Biochemist: The target is a bacterial globin: MELSDEQKELFASYRVGDTQYQLAGGEEGCFKLANDFYDQMETLEETQHILSLHPNNLEESRDKLARFLCFYLNGPHLYQEKYGNIQLGAAHAHIPIGSAERDAWLFCMARALDAQPWDQNFKEFLFIRFQTPAHRIQNRP

The starting nanobody, numbered sequentially along its chain, is: QLQLVESGGGLVQAGGSMRLSCAASRNIKDYYVGWHRQAPGKQRELVAKIFYALTDYADSVKGRFTISRDNTKNTVYLQMNSLKVEDTAVYYCAATHIVTKEEYWGQGTQVTVSS

Predicted complex (target, then binder):
């Protein structure tokens, strides 16, 4: 991806310390994003397949994503506190996850990001960052 | 149905610039939107595509062409700079839904680069 010099400087500033976590609204903001993500997944026709790969009760899924987001945005290690080490690949090895499932996940995250009251540059930065975990969870073409 | 209408094509001298527009009939946030081109006797090739902040370019146009998106106008642009005779083609706008892969195409706009 080609970024302007101004965008490069702005995106670099987001990576300093816990800036991402603070701009997302801290724990409350990370939890809101995670819950909005699963609300989108439950309602969008396009995401019903990936929804079917989850347990019927999404409370744990919501909590895991919320705590992962806190960690991923350089905030407190709330996932590790409750669930232990983060092992994205191993945790999903028993589920067939190909490019279709990855794209549906990213689609759902894009919709959740659009719902946040955050600056558009920050949302675009985060969507770039979410490519990495989405591709790490993928275990099929 | 999603409808796409290209505009901005025409005749331009080599080294010049031109901007193509692709106006969509409704919101395109859920779609990869891209420009393809087809020169006479050649296969159609992807030139550039955009989804959210993610962009991708054919090697032959990197550094010369810029794709951008204005969601308030449901429009995607292709800014073409340092144009070459080899860029002469019909340019098509296409939208592909990120999940369902449903595909929609515009009618095309001619770009002719003269020496």

Structural biologist: Every structure here, and every gain, loss or tie, is computed rather than measured.

Biochemist: The binder's Tyr52, in CDR2, lies against the target's Ala110, Glu124 and Phe127 and hydrogen-bonds to Asp114. Does Tyr52Ile leave affinity intact?

Structural biologist: No, predicted affinity drops sharply, and no reliable binding mode emerges. Isoleucine is shorter and cannot hydrogen-bond through its side chain, so losing the link to Asp114 may matter.

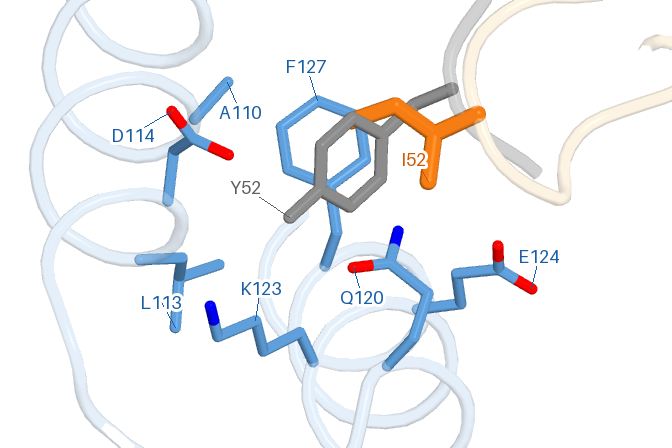
Tyr52Ile, with the old side chain gray, the new one orange, and target residues including Asp114 and Phe127 blue. Each close-up shows one of several predicted models, with close polar atoms joined by dashes; the text counts only contacts that most of the models share.

Biochemist: The binder's His97, in CDR3, touches the target's Glu46 and Phe107. Would Tyr52Trp/His97Asn make binding worse or better?

Structural biologist: Neither, by prediction, so the start remains the current lead. Trp52 loses the hydrogen bond but packs more widely, adding the target's Leu113, Asp114 and Lys123. The binder's Ala53 gains a backbone hydrogen bond to Glu124, while Asn97 has no stable contact. Gains and losses may cancel.

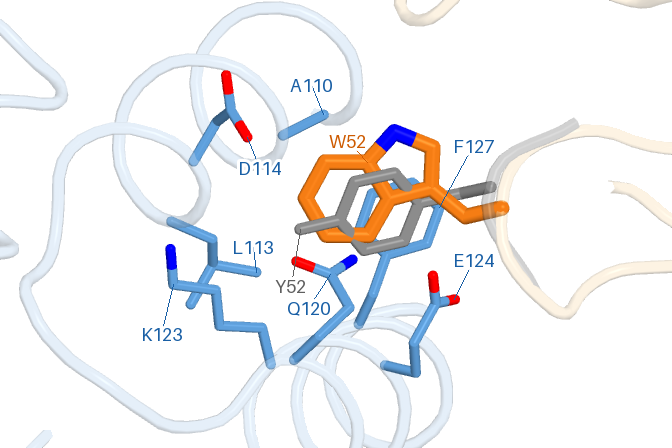
Tyr52Trp beside the target's Leu113, Asp114, Lys123 and Phe127.

Biochemist: The binder's Ala53 rests against the target's Glu124. If the current lead acquires Tyr52His/Ala53His, which way does binding move?

Structural biologist: Steeply downward, in the prediction. The binder's placement is uncertain, and neither swap can be blamed alone.

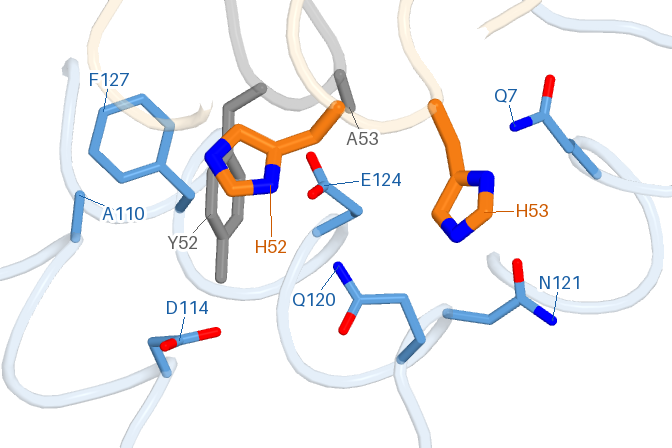
Tyr52His/Ala53His near the target's Asp114, Glu124 and Phe127.

Biochemist: Thr100, in CDR3 with His97, only grazes the target's Glu46. What does His97Asn/Thr100Lys do to affinity?

Structural biologist: It greatly lowers predicted affinity. Lysine near glutamate sounds attractive, but there is no dependable structure to explain the loss.

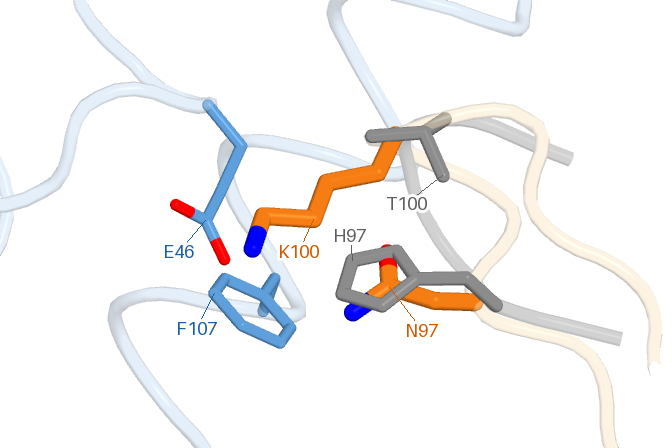
His97Asn/Thr100Lys with the target's Glu46 and Phe107.

Biochemist: Thr55, in CDR2, brushes the target's Met1 and Glu2. Does Tyr52Lys/Thr55Leu improve on the current lead?

Structural biologist: No, predicted binding declines. Lysine could in principle pair with the target's Asp114, but the complex is too uncertain to show that or separate the swaps.

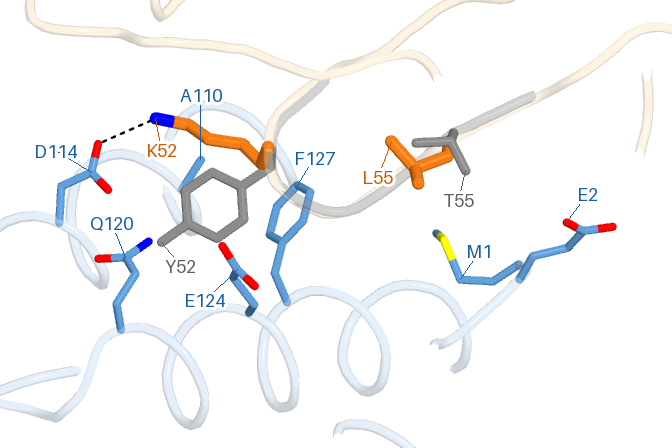
Tyr52Lys/Thr55Leu near the target's Met1, Glu2 and Asp114.

Biochemist: The binder's Tyr52 and Ala53 both touch the target's Glu124. Does Tyr52Leu/Ala53Asn leave affinity intact?

Structural biologist: No, computed affinity falls heavily, with no convincing placement. Like isoleucine, leucine offers the target's Asp114 no hydrogen bond, though asparagine may also contribute.

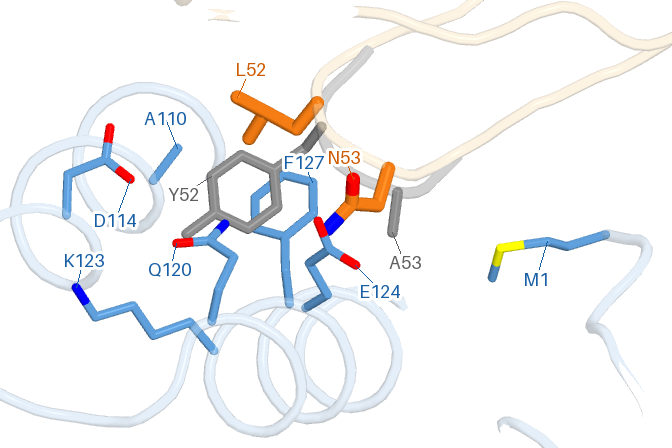
Tyr52Leu/Ala53Asn laid onto the earlier design's pose, near the target's Asp114 and Glu124.

Biochemist: Would Ala53Pro alone, at that contact with the target's Glu124, make binding worse or better?

Structural biologist: Far worse, by prediction, and the binder finds no clear position. Proline restricts the backbone and removes its amide hydrogen, which may distort CDR2.

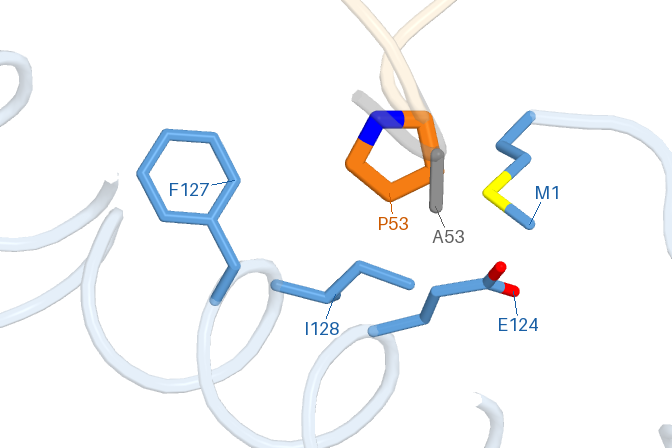
Ala53Pro beside the target's Glu124, Phe127 and Ile128.

Biochemist: The binder's Phe51, like Tyr52, leans on the target's Phe127. Which way does binding move with Phe51Met/Tyr52Phe?

Structural biologist: It is predicted to fall a long way, with no trustworthy arrangement. Losing the ring at 51, the hydroxyl at 52 or both could be responsible.

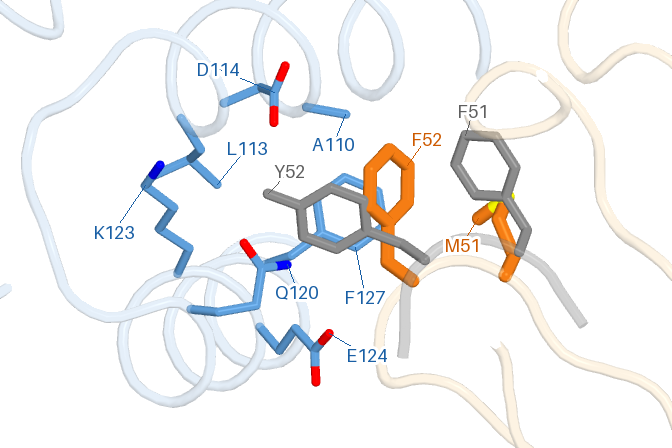
Phe51Met/Tyr52Phe near the target's Ala110, Asp114 and Phe127.

Biochemist: What does Tyr52Arg do to affinity, given the tyrosine's hydrogen bond to the target's Asp114?

Structural biologist: It raises predicted affinity greatly, and this variant becomes the current lead. Arg52 forms a salt bridge with Asp114 and still touches Ala110 and Phe127, while the binder's Ile98 gains contact with the target's Asp103. Arginine's reach and charge probably outweigh repulsion from the target's nearby Arg111.

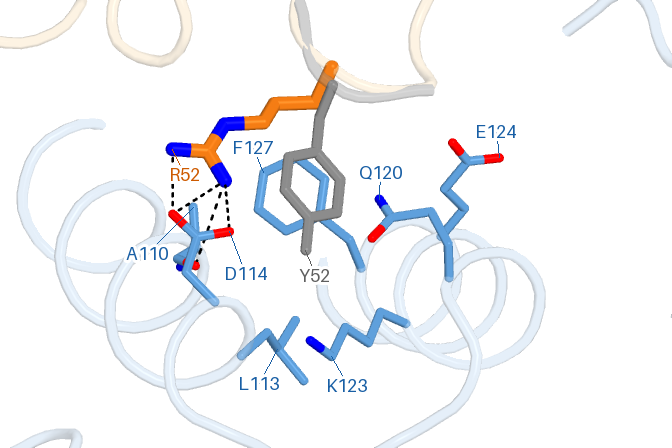
Tyr52Arg among the target's Ala110, Asp114 and Phe127.

Biochemist: Val99, in CDR3, nestles against the target's Glu46, Ala104 and Phe107. Does Val99Thr improve on the current lead?

Structural biologist: No, modelled binding declines severely, and the docking becomes uncertain. Threonine nearly matches valine's shape, so the likely cost is a hydroxyl against a largely nonpolar patch.

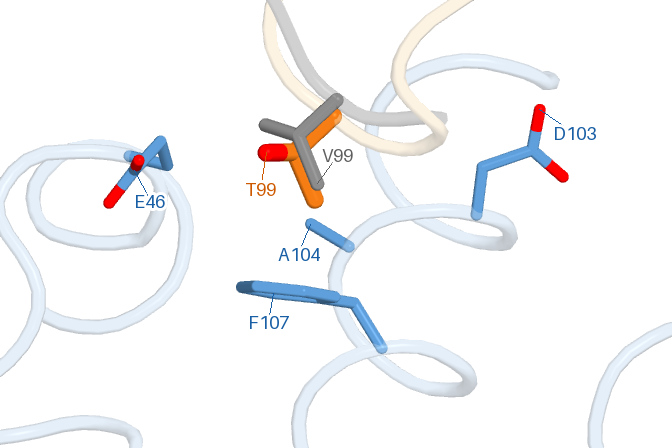
Val99Thr beside the target's Glu46, Ala104 and Phe107.

Biochemist: Lys29, in CDR1, salt-bridges to the target's Asp114 and lies against the like-charged Arg111. The binder's Ala53 now touches Glu124 and Ile128. Does Lys29Tyr/Ala53Phe leave affinity intact?

Structural biologist: No, predicted affinity drops sharply. Tyr29 scarcely reaches Asp114. Phe53 meets the target's Met1, Glu124 and Phe127, while the binder's Arg52 loses Phe127. Both the missing salt bridge and crowding are plausible causes.

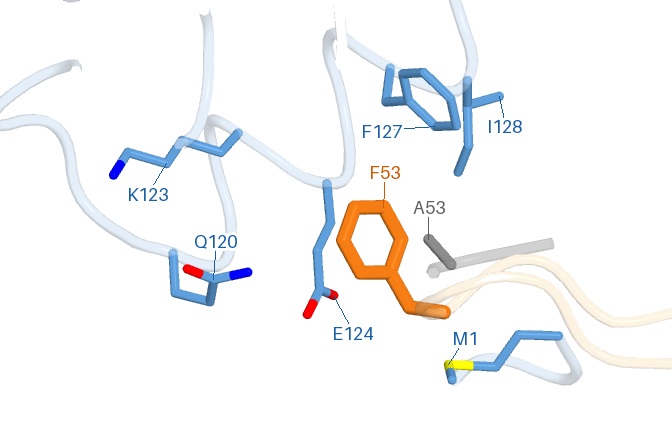
Ala53Phe near the target's Met1, Glu124 and Phe127.

Biochemist: The binder's Leu54 contacts the target's Phe127, Ile128 and Gln131, and Lys101 in CDR3 salt-bridges to Asp103. Would Leu54Met/Lys101Tyr be worse or better?

Structural biologist: Worse, by prediction. Met54 keeps the same partners, while Tyr101 hydrogen-bonds to Asp103. Giving up the charge pair may be the cost, though methionine could share the blame.

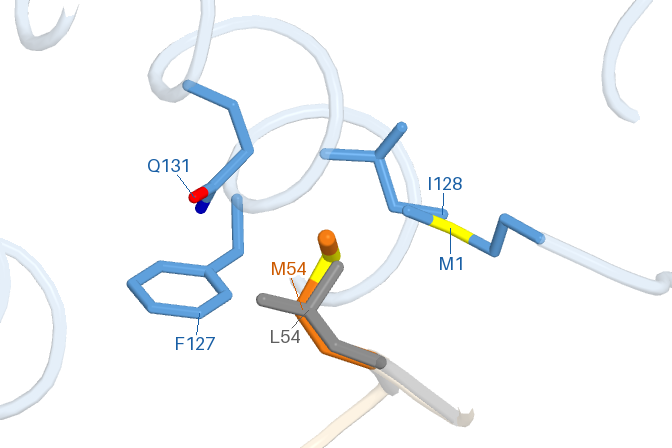
Leu54Met with the target's Phe127, Ile128 and Gln131.

Biochemist: The binder's His97 now touches only the target's Phe107, and Ala53 still meets Glu124 and Ile128. Where does Ala53Leu/His97Phe take binding?

Structural biologist: Far downward, as computed. Leu53 loses Ile128, although Phe97 adds the target's Glu46, the binder's Tyr57 meets Glu2, and Arg52 is no longer close to Arg111. Leucine may shift CDR2, but the contacts do not clearly explain so large a loss.

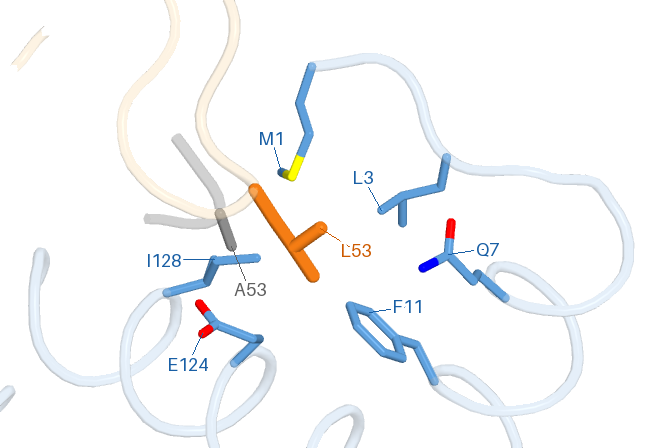
Ala53Leu near the target's Met1, Glu124 and Ile128.

Biochemist: In CDR3, Ile98 touches the target's Asp103 and Phe107, and Thr100 now rests on Glu46. What does Ile98Met/Thr100Lys do to affinity?

Structural biologist: Nothing meaningful; predicted affinity holds steady, and neither swap is kept. Those contacts persist, and Met98 adds the target's Leu106. Lys100 makes no salt bridge with Glu46, so its charge may add little.

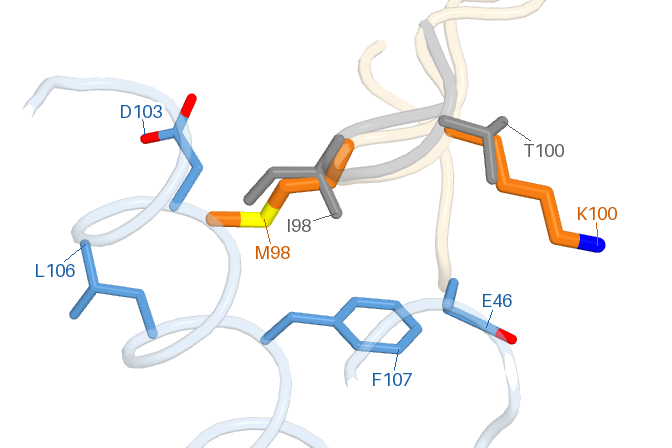
Ile98Met/Thr100Lys with the target's Glu46, Asp103, Leu106 and Phe107.

Biochemist: In CDR2, Tyr57 only skims the target's Glu2, while Ala53 sits against Glu124 and Ile128. Does Ala53Val/Tyr57His improve binding?

Structural biologist: Yes, predicted binding improves, and both swaps join the current lead. Val53 keeps alanine's partners, and His57 has no lasting contact. Valine may fill a space too tight for larger side chains, but its effect is not isolated.

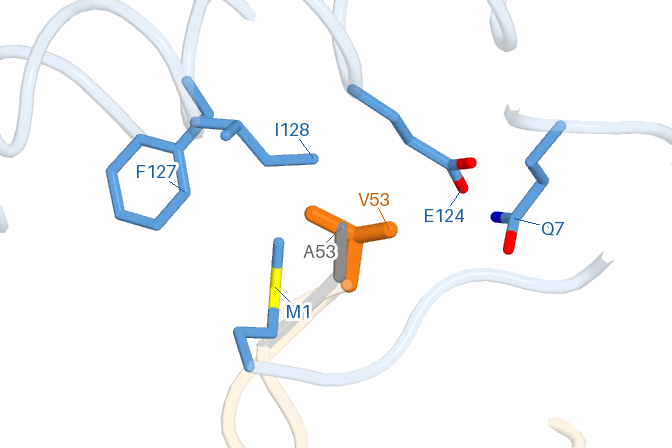
Ala53Val beside the target's Glu124 and Ile128.

Biochemist: The binder's His57 has no firm partner, whereas Val99 touches the target's Glu46, Ala104 and Phe107. Does His57Tyr/Val99Lys leave affinity intact?

Structural biologist: No, expected affinity plunges, with no reliable complex. Together with the threonine result, this suggests that position 99 needs a nonpolar side chain, although the reversion at 57 may contribute.

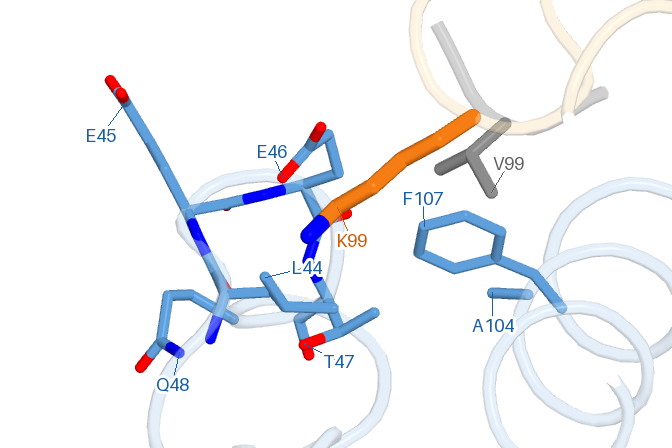
Val99Lys laid onto the earlier design's pose, near the target's Glu46, Ala104 and Phe107.

Biochemist: Would Arg52Tyr/His57Tyr, replacing the arginine paired with the target's Asp114 and that same histidine, make binding worse or better?

Structural biologist: Worse, in the prediction. Tyr52 regains the target's Glu124 but offers Asp114 only a hydrogen bond, and Tyr57 again brushes Glu2. That fits the salt bridge being valuable.

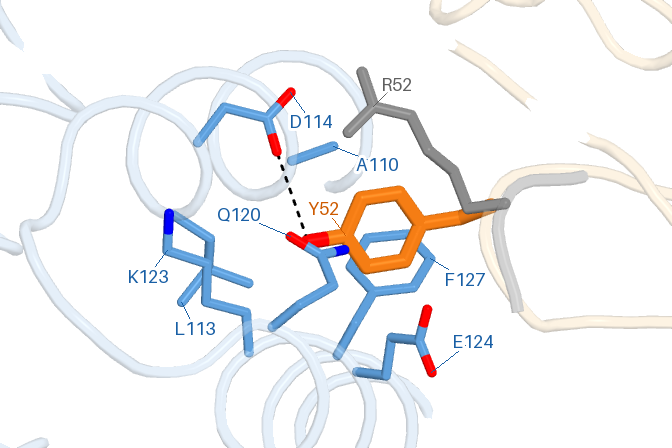
Arg52Tyr among the target's Asp114, Glu124 and Phe127.

Biochemist: Tyr32, in CDR1, has no consistent target contact, and the binder's Phe51 lies against Phe127. Which way does binding move with Tyr32Asp/Phe51Tyr?

Structural biologist: Upward, by prediction, so both swaps are kept. Tyr51 stays on Phe127, and Asp32 finds no stable partner. The binder's Ile98 and Thr100 lose their contacts with Asp103 and Glu46, respectively. These changes do not explain the gain.

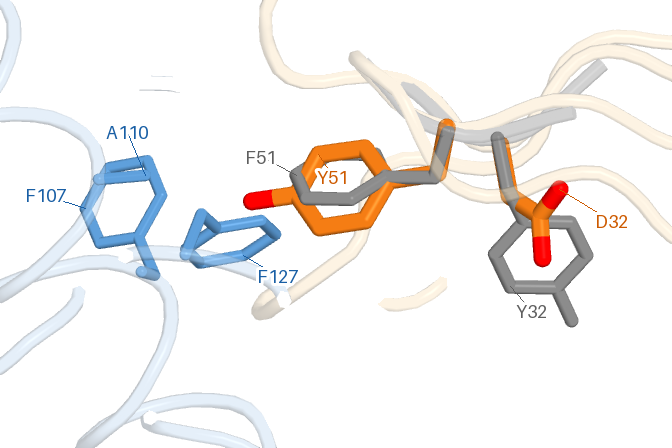
Tyr32Asp/Phe51Tyr with the target's Phe107, Ala110 and Phe127.

Biochemist: Which design is best overall?

Structural biologist: The one carrying Tyr32Asp/Phe51Tyr/Tyr52Arg/Ala53Val/Tyr57His, which has a confidently modelled interface and is predicted to bind far better than the start: QLQLVESGGGLVQAGGSMRLSCAASRNIKDYDVGWHRQAPGKQRELVAKIYRVLTDHADSVKGRFTISRDNTKNTVYLQMNSLKVEDTAVYYCAATHIVTKEEYWGQGTQVTVSS

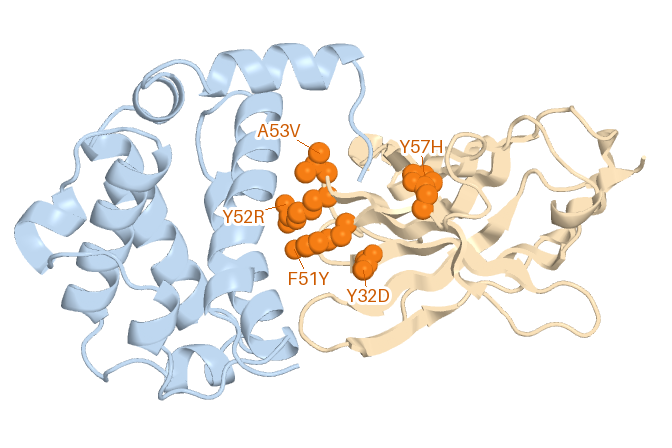
The final complex, with the target pale blue, the binder pale orange, and side chains that differ from the start as orange spheres.

Biochemist: What does this target want from a binder?

Structural biologist: The predictions favor covering two phenylalanines on its helices and pairing the charges around them. The binder's Asp30, His97, Ile98 and Val99 cover the target's Phe107. An aromatic ring at binder position 51, Arg52 and Leu54 cover Phe127, with a compact Val53 against the target's Glu124 and Ile128.

Arginine at 52 gives the clearest predicted gain, joining the binder's Lys29 in salt bridges to the target's Asp114. The binder's Asp30 pairs with Arg111, and its Lys101 with Asp103. Asp32 and His57 arrive in favorable pairs of swaps, but their own value is unknown.

The predictions argue against isoleucine at 52, proline at 53 and polarity at 99. Less certainly, because the evidence comes from paired swaps, they also disfavor other short side chains at 52, bulk at 53, and giving up the lysines at 29 and 101.